A Nanobody Against a Putative Transcriptional Regulator from Saccharomonospora

A tyrosine on a helix is the most distinctive residue of this site: it offers a binder both an aromatic face and a hydroxyl group. Around it lie two more tyrosines, acidic and basic side chains, and a loop rich in backbone groups. The target is a putative transcriptional regulator from Saccharomonospora, and the sequence shown may be only one domain of it. The binder is a nanobody, a single antibody domain that makes contact mainly through three loops, CDR1 to CDR3. The structures and binding effects described here are computed, not measured.

Target sequence: METSQLLKGVLDLAVLAVLRHDDGYGYDVVRRLRQAGLDDVGDASVYGTLRRLYKAGLLTTYVVASEEGPHRKYYGLNELGRERLAGSVKTWRGFAATMERLLGENS
Starting design: QVQLVESGGGLVQPGGSLRLSCAASRSISDILVAGWYRQAPGKERESVASHFIGGDTIYADSVKGRFTISRDNAKNTVYLQMNSLKPEDTAVYYCTTEWFGIRGASWGQGTQVTVSS

This is the structural model for those sequences.
Amino acid sequence: METSQLLKGVLDLAVLAVLRHDDGYGYDVVRRLRQAGLDDVGDASVYGTLRRLYKAGLLTTYVVASEEGPHRKYYGLNELGRERLAGSVKTWRGFAATMERLLGENS
Amino acid sequence: QVQLVESGGGLVQPGGSLRLSCAASRSISDILVAGWYRQAPGKERESVASHFIGGDTIYADSVKGRFTISRDNAKNTVYLQMNSLKPEDTAVYYCTTEWFGIRGASWGQGTQVTVSS
Repeated sequence: METSQLLKGVLDLAVLAVLRHDDGYGYDVVRRLRQAGLDDVGDASVYGTLRRLYKAGLLTTYVVASEEGPHRKYYGLNELGRERLAGSVKTWRGFAATMERLLGENS
Repeated sequence: QVQLVESGGGLVQPGGSLRLSCAASRSISDILVAGWYRQAPGKERESVASHFIGGDTIYADSVKGRFTISRDNAKNTVYLQMNSLKPEDTAVYYCTTEWFGIRGASWGQGTQVTVSS
């Protein structure tokens, strides 16, 4: 089973997590996901997730001028986005603990 | 490498219109942003218009209401519709884009627009 199939269930959490400490434009978000070991993440999936989280009121956006190319749109967590991240981390930890019990029973 | 090819420049009278095209060698459905810059002789290159994924646009004050950036994902093409052209719009126009997973911008080679009586 490839990592990308596992990621389909948790991409919202992963994108929130990489924006926790620093805002970023699309390159930054993809880069941070891949540096964390999620090498199979597709650009379209990341954009779809960013758009979904923004529509849900969890992100702010702003435009930064660039001398080297077109202007860039940055994404950051707003207060609701930070709350959603915290809640999602708790949900994930409960799920992960359950999965570890299931996977480790014959160890 | 992503390649961008501009077309549609030319000579036009003041008050006229031109439509510039920027054909990309890669799908533009997942670009972060496409933009048009211009450089007049003896001047610094300046941003003219930007079109973000999701549809938001921004324009230089000097072209607001006269220029419209748009895109056609099926044709992998970004457009700049230029109306009510003025001699001050004379410049080489460059297309530039960034994609989510690719560091840095891609640039076209430019197309000349000349607005003259």

Numbering runs sequentially along each chain shown, not by an antibody scheme. The distinctive tyrosine is target Tyr47. In the starting design, binder Ile53 and Phe100 pack on it, binder Asp56 pairs with target Lys73, and binder Glu98 pairs with target Arg72. Each variant below is compared with the best design so far, and its mutation is kept only if predicted to be beneficial.

Problem: The mutation is p.Phe52Asp, in CDR2. Phe52 packs on the target's Val63, His71, Arg72 and Lys73. What follows when this large aromatic becomes a small acid?

Solution: The variant is predicted to be beneficial, and Asp52 is carried forward. The pose shifts, so that Asp52 hydrogen-bonds to target Tyr47 and packs on it. Binder Ser47 and Ser50 gain contacts with target His71, while binder Leu32 loses its packing on target Tyr25 and Gly26. A likely reason is that a polar acid suits the tyrosine's hydroxyl.

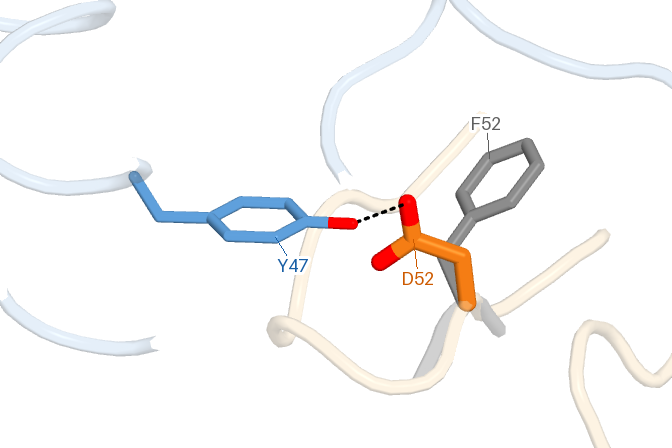
p.Phe52Asp near target Tyr47, with the old side chain in gray, the new one in orange and the target in blue; the old binder is laid onto the new pose. The close-ups each come from a single predicted structure, whose polar contacts are dashed; the description keeps to bonds found in a majority of the models.

Problem: The mutation is p.Gly54Leu, also in CDR2. The backbone of Gly54 hydrogen-bonds to target Arg51. Does the loop accept a bulky side chain here?

Solution: By the model, this variant is far less likely to bind. No reliable pose emerges, so there are no new contacts to read. Leucine's added bulk may not fit where glycine has no side chain at all.

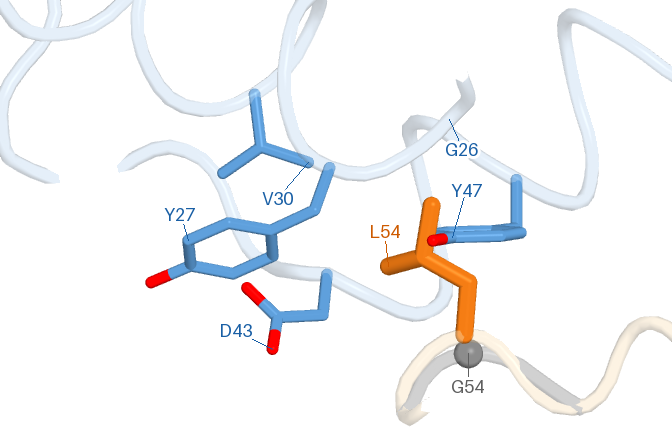
p.Gly54Leu laid onto the earlier design's pose, with target Gly26, Tyr27, Val30, Asp43 and Tyr47.

Problem: The mutation is p.Asp56Arg, in CDR2. Asp56 forms a salt bridge with target Arg51, hydrogen-bonds to target Tyr75 and packs on target Tyr47. What does reversing its charge do?

Solution: Strongly deleterious is the prediction, and the model cannot place the variant with any certainty. The likely cause is charge: arginine would face target Arg51 with a like charge instead of an opposite one.

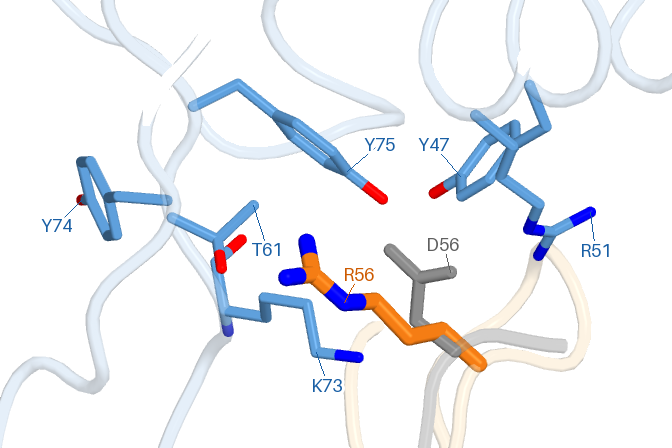
p.Asp56Arg laid onto the earlier design's pose, with target Tyr47, Arg51, Thr61, Lys73, Tyr74 and Tyr75.

Problem: The mutation is p.Val33Ile, in CDR1. Val33 packs on target Pro70 and Arg72. Does a slightly larger side chain of the same greasy kind change anything?

Solution: The variant is more likely to bind, by the model, and Ile33 joins Asp52 in the best design so far. It packs on the same two target residues, Pro70 and Arg72. Its extra bulk may cover them a little better, though the contact list alone does not show this.

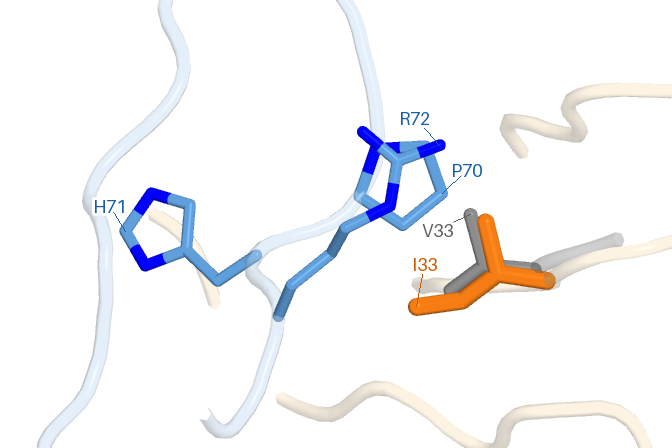
p.Val33Ile beside target Pro70, His71 and Arg72.

Problem: The mutation is p.Arg103Glu, in CDR3. In the best design so far, Arg103 keeps no steady contact with the target. Does its charge matter all the same?

Solution: This mutation is predicted to be strongly deleterious. Glu103 has no steady target contact either, so the contacts do not explain the result. The reversed charge may act at longer range or within the binder, but that is a guess.

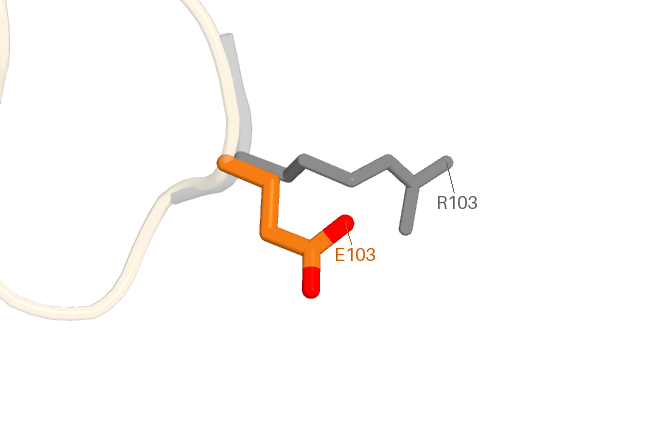
p.Arg103Glu, with no target residue close enough to be drawn.

Problem: The mutation is p.Asp52Leu, at the CDR2 position already changed once. Asp52 hydrogen-bonds to target Tyr47 and packs on it. Can a greasy side chain take over?

Solution: The model rates the variant far less likely to bind and finds no pose worth trusting. Leucine cannot form the side-chain hydrogen bond that aspartate makes to target Tyr47, which probably contributes to the loss.

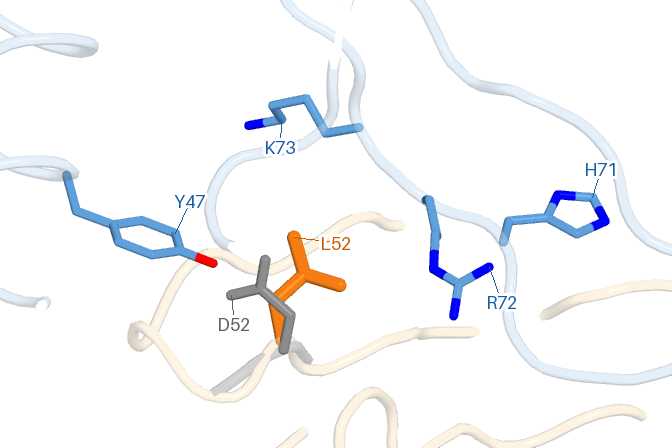
p.Asp52Leu laid onto the earlier design's pose, with target Tyr47, His71, Arg72 and Lys73.

Problem: The mutation is p.Gly55Tyr, in CDR2. Gly55 makes only slight contact with target Arg51. Would a large aromatic find more to hold?

Solution: A strongly deleterious effect is predicted. Tyr55 touches target Arg51 no more firmly than glycine did, and the backbone hydrogen bond from binder Thr57 to target Lys73 disappears. The bulky ring may disturb the loop without earning a contact in return.

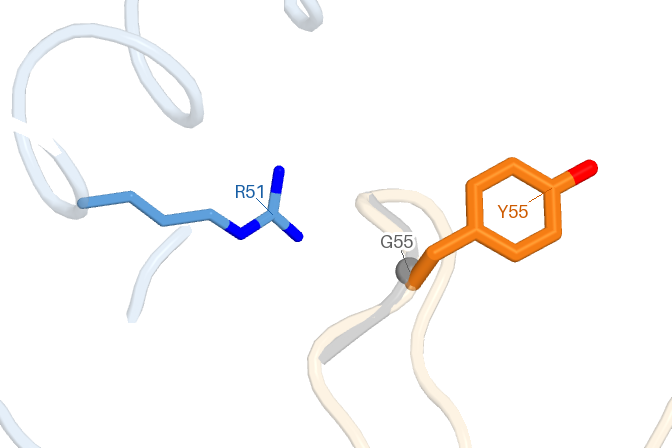
p.Gly55Tyr near target Arg51.

Problem: The mutation is p.Leu32Ile, in CDR1. Leu32 packs on target Tyr27. Does it matter where the side chain branches?

Solution: It seems to, since the variant is predicted to be deleterious. Ile32 loses the packing on target Tyr27 and only grazes target Tyr25 and Arg72. The differently branched side chain probably fits the tyrosine less well.

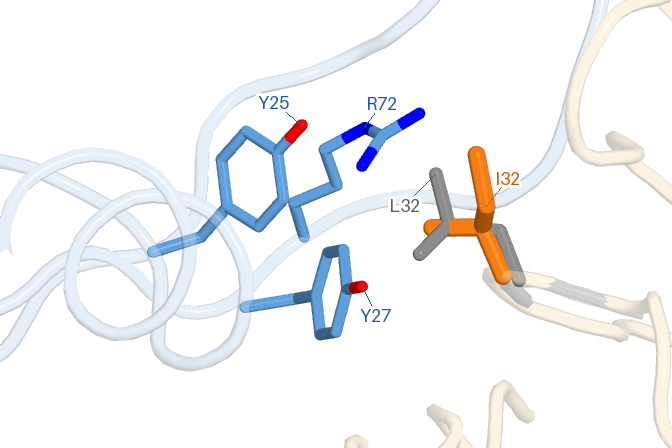
p.Leu32Ile with target Tyr25, Tyr27 and Arg72.

Problem: The mutation is p.Phe100Val, in CDR3. Phe100 packs on target Tyr27. What happens when the aromatic ring gives way to a small greasy side chain?

Solution: The variant is predicted to be beneficial, so Val100 is carried forward alongside Asp52 and Ile33. Val100 still packs on target Tyr27. The contacts do not show why the smaller residue does better, only that the ring is not needed to keep this one.

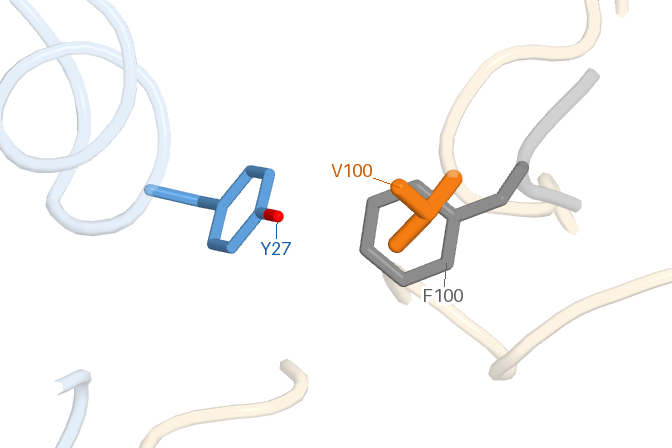
p.Phe100Val beside target Tyr27.

Problem: The mutation is p.Leu32Pro, in CDR1. In the updated best design so far, Leu32 packs on both target Tyr25 and target Tyr27. How does a rigid residue fare here?

Solution: By the model, it is far less likely to bind. Pro32 keeps target Tyr27 but loses target Tyr25. Proline's stiff backbone may also strain the loop, an effect that contacts would not reveal.

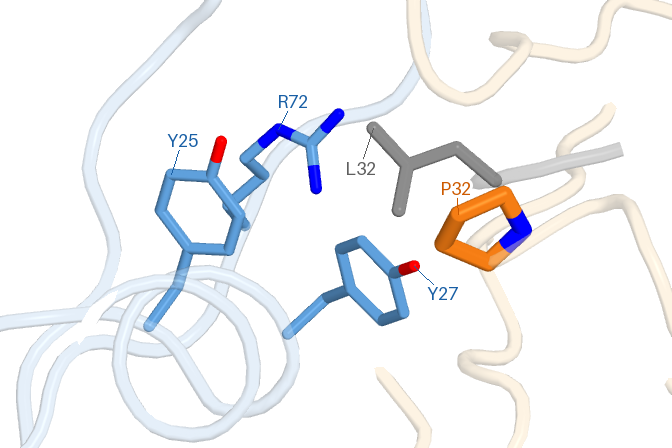
p.Leu32Pro with target Tyr25, Tyr27 and Arg72.

Problem: The mutation is p.Leu32Val. Leu32 again starts out packed on target Tyr25 and Tyr27. Is a shorter greasy side chain enough?

Solution: The prediction is deleterious. Val32 holds target Tyr27 but not target Tyr25. Elsewhere, binder Tyr37 gains packing on target Gly69 and binder Ile53 on target Tyr47, while binder Thr96 lets go of target Gly69. The shorter side chain probably covers less of the tyrosine pair.

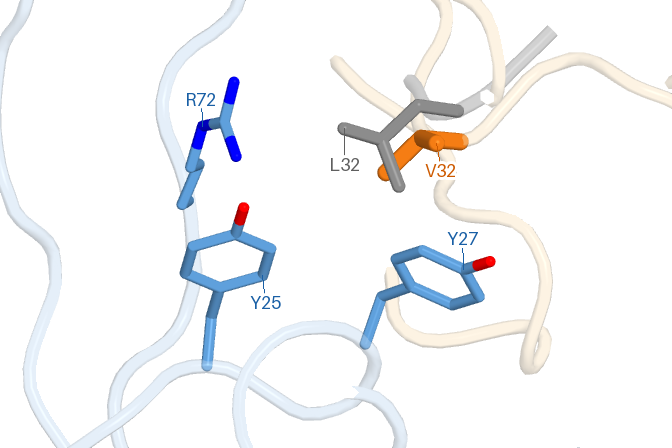
p.Leu32Val with target Tyr25, Tyr27 and Arg72.

Problem: The mutation is p.Leu32Asn, trading the greasy side chain that packs on target Tyr25 and Tyr27 for a polar one. Can a hydrogen bond replace that packing?

Solution: The variant is less likely to bind, by the model. Asn32 does hydrogen-bond to target Arg72, and binder Tyr37 gains packing on target Gly69, but both tyrosine contacts are gone. The new polar contact apparently does not repay the lost greasy ones.

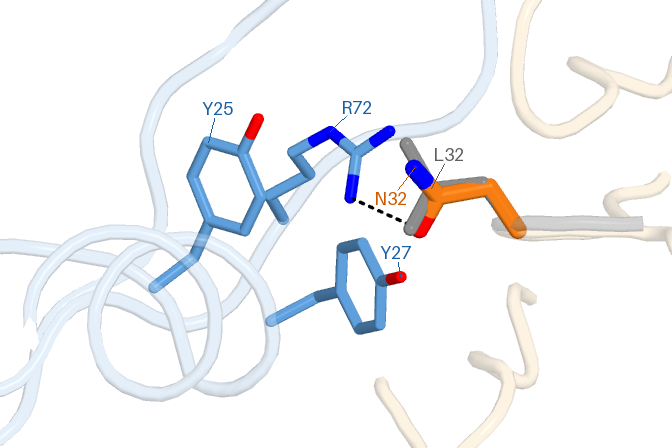
p.Leu32Asn with target Tyr25, Tyr27 and Arg72.

Problem: The mutation is p.Asp56Met, in CDR2. Asp56 now packs on target Tyr47, Lys73 and Tyr75, while keeping its salt bridge to target Arg51 and its hydrogen bond to target Tyr75. What if the charge is simply removed?

Solution: The effect is predicted to be strongly deleterious, with no dependable pose. Methionine is uncharged and cannot form the salt bridge to target Arg51, which is the likeliest reason.

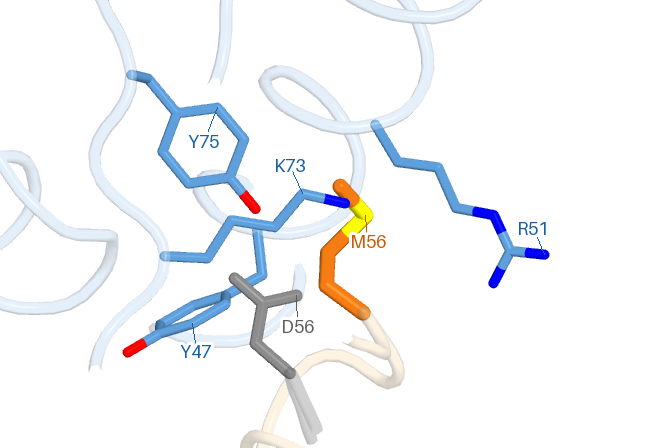
p.Asp56Met near target Tyr47, Arg51, Lys73 and Tyr75.

Problem: The mutation is p.Ala105Pro, in CDR3. Ala105 makes only light contact with target Glu68 and Gly69. Does a larger, stiffer residue help it engage?

Solution: It engages more, yet the variant is predicted to be deleterious. Pro105 packs on both target Glu68 and target Gly69, so the contacts do not account for the loss. Proline's restricted backbone may cost the loop more than the packing returns.

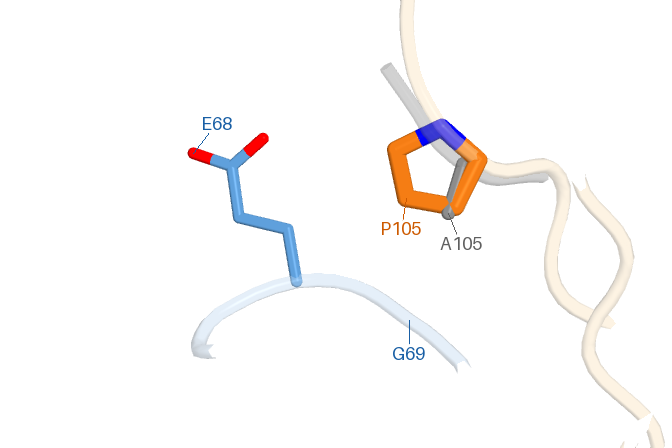
p.Ala105Pro beside target Glu68 and Gly69.

Problem: The mutation is p.Gly35Asn, in CDR1. Gly35 sits near target Pro70 with little real contact. Is there room for a polar side chain?

Solution: Probably not: the model makes this variant far less likely to bind and offers no pose it can stand behind. Asparagine brings bulk and polarity to a spot where glycine has neither.

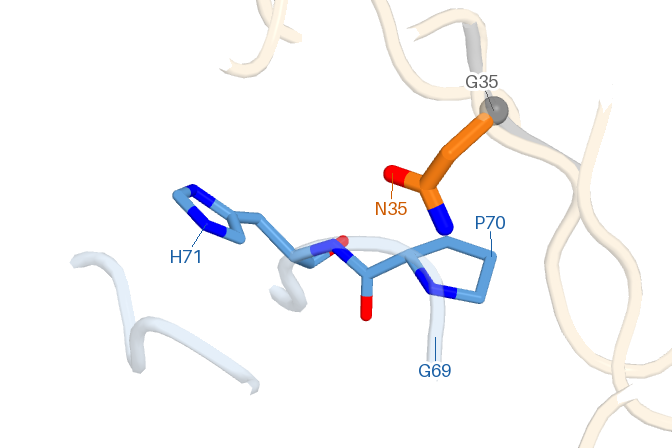
p.Gly35Asn laid onto the earlier design's pose, with target Gly69, Pro70 and His71.

Problem: The mutation is p.Thr57Ile, in CDR2. Thr57 has only a faint contact with target Lys73. Does a greasier side chain matter?

Solution: The mutation is predicted to be neutral, and it is not carried forward. Ile57 has the same faint contact with target Lys73, which fits a side chain that does little at the interface.

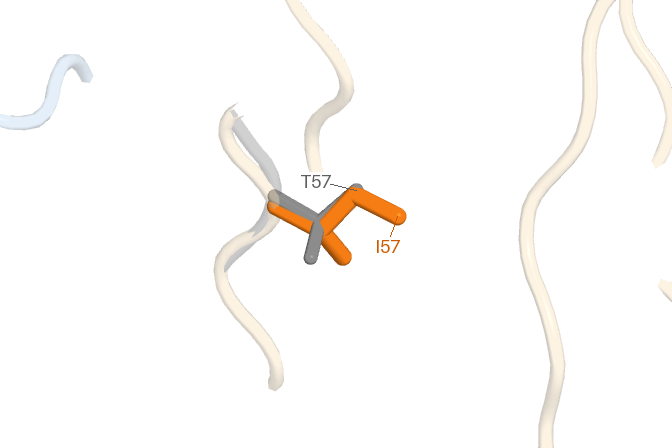
p.Thr57Ile, with no target residue close enough to be drawn.

Problem: The mutation is p.Glu98Asp, in CDR3. Glu98 forms a salt bridge with target Arg72 and packs on target Pro70. Can a shorter acid do both jobs?

Solution: It does only one, and the variant is predicted to be strongly deleterious. Asp98 keeps the salt bridge to target Arg72 but loses the packing on target Pro70. The shorter side chain likely reaches too little of the surface.

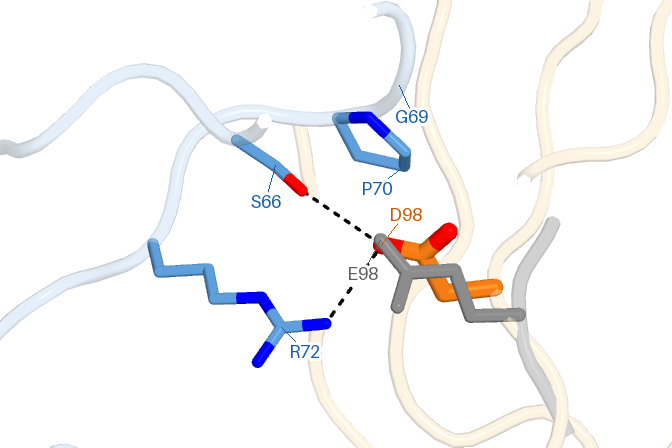
p.Glu98Asp with target Ser66, Gly69, Pro70 and Arg72.

The best design overall carries p.Val33Ile/p.Phe52Asp/p.Phe100Val. By the model it is far more likely to bind than the starting design, though confidence in its predicted interface is only moderate.

Final design: QVQLVESGGGLVQPGGSLRLSCAASRSISDILIAGWYRQAPGKERESVASHDIGGDTIYADSVKGRFTISRDNAKNTVYLQMNSLKPEDTAVYYCTTEWVGIRGASWGQGTQVTVSS

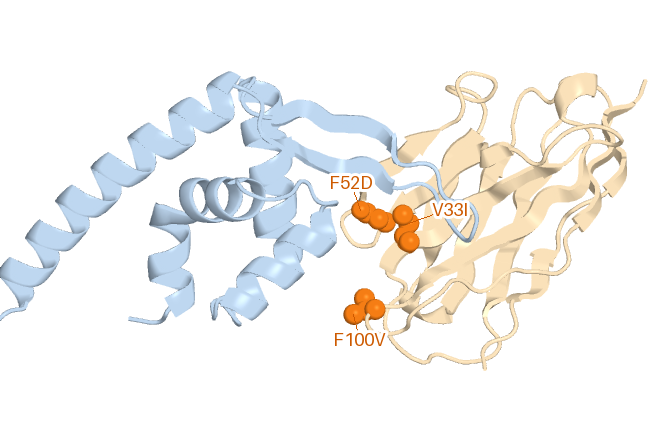
The whole final complex, with the target in pale blue, the binder in pale orange and the side chains that differ from the start as orange spheres.

What does this target want from a binder? The predictions favor acids at three binder positions. Asp52 answers target Tyr47, where phenylalanine and leucine both do worse. Asp56 answers target Arg51 and Tyr75, where arginine and methionine both fail. Glu98 answers target Arg72 and also needs its length to cover target Pro70.

Greasy side chains belong between these acids, and their shape counts. Leucine at 32 suits target Tyr25 and Tyr27 better than isoleucine, valine, proline or asparagine. Isoleucine at 33 is favored over valine against target Pro70 and Arg72, and valine at 100 over phenylalanine against target Tyr27.

Glycine is best left alone at 35, 54 and 55, where the larger residues tried are all predicted to be strongly deleterious. Proline at 105 and glutamate at 103 are also best avoided, though the contacts explain neither result. Position 57 tolerates isoleucine without gain. Binder Tyr37, Arg45, Ser50 and Trp107 hydrogen-bond to the backbone of the target's loop from Ser66 to His71; none of them is varied here, so their importance remains open.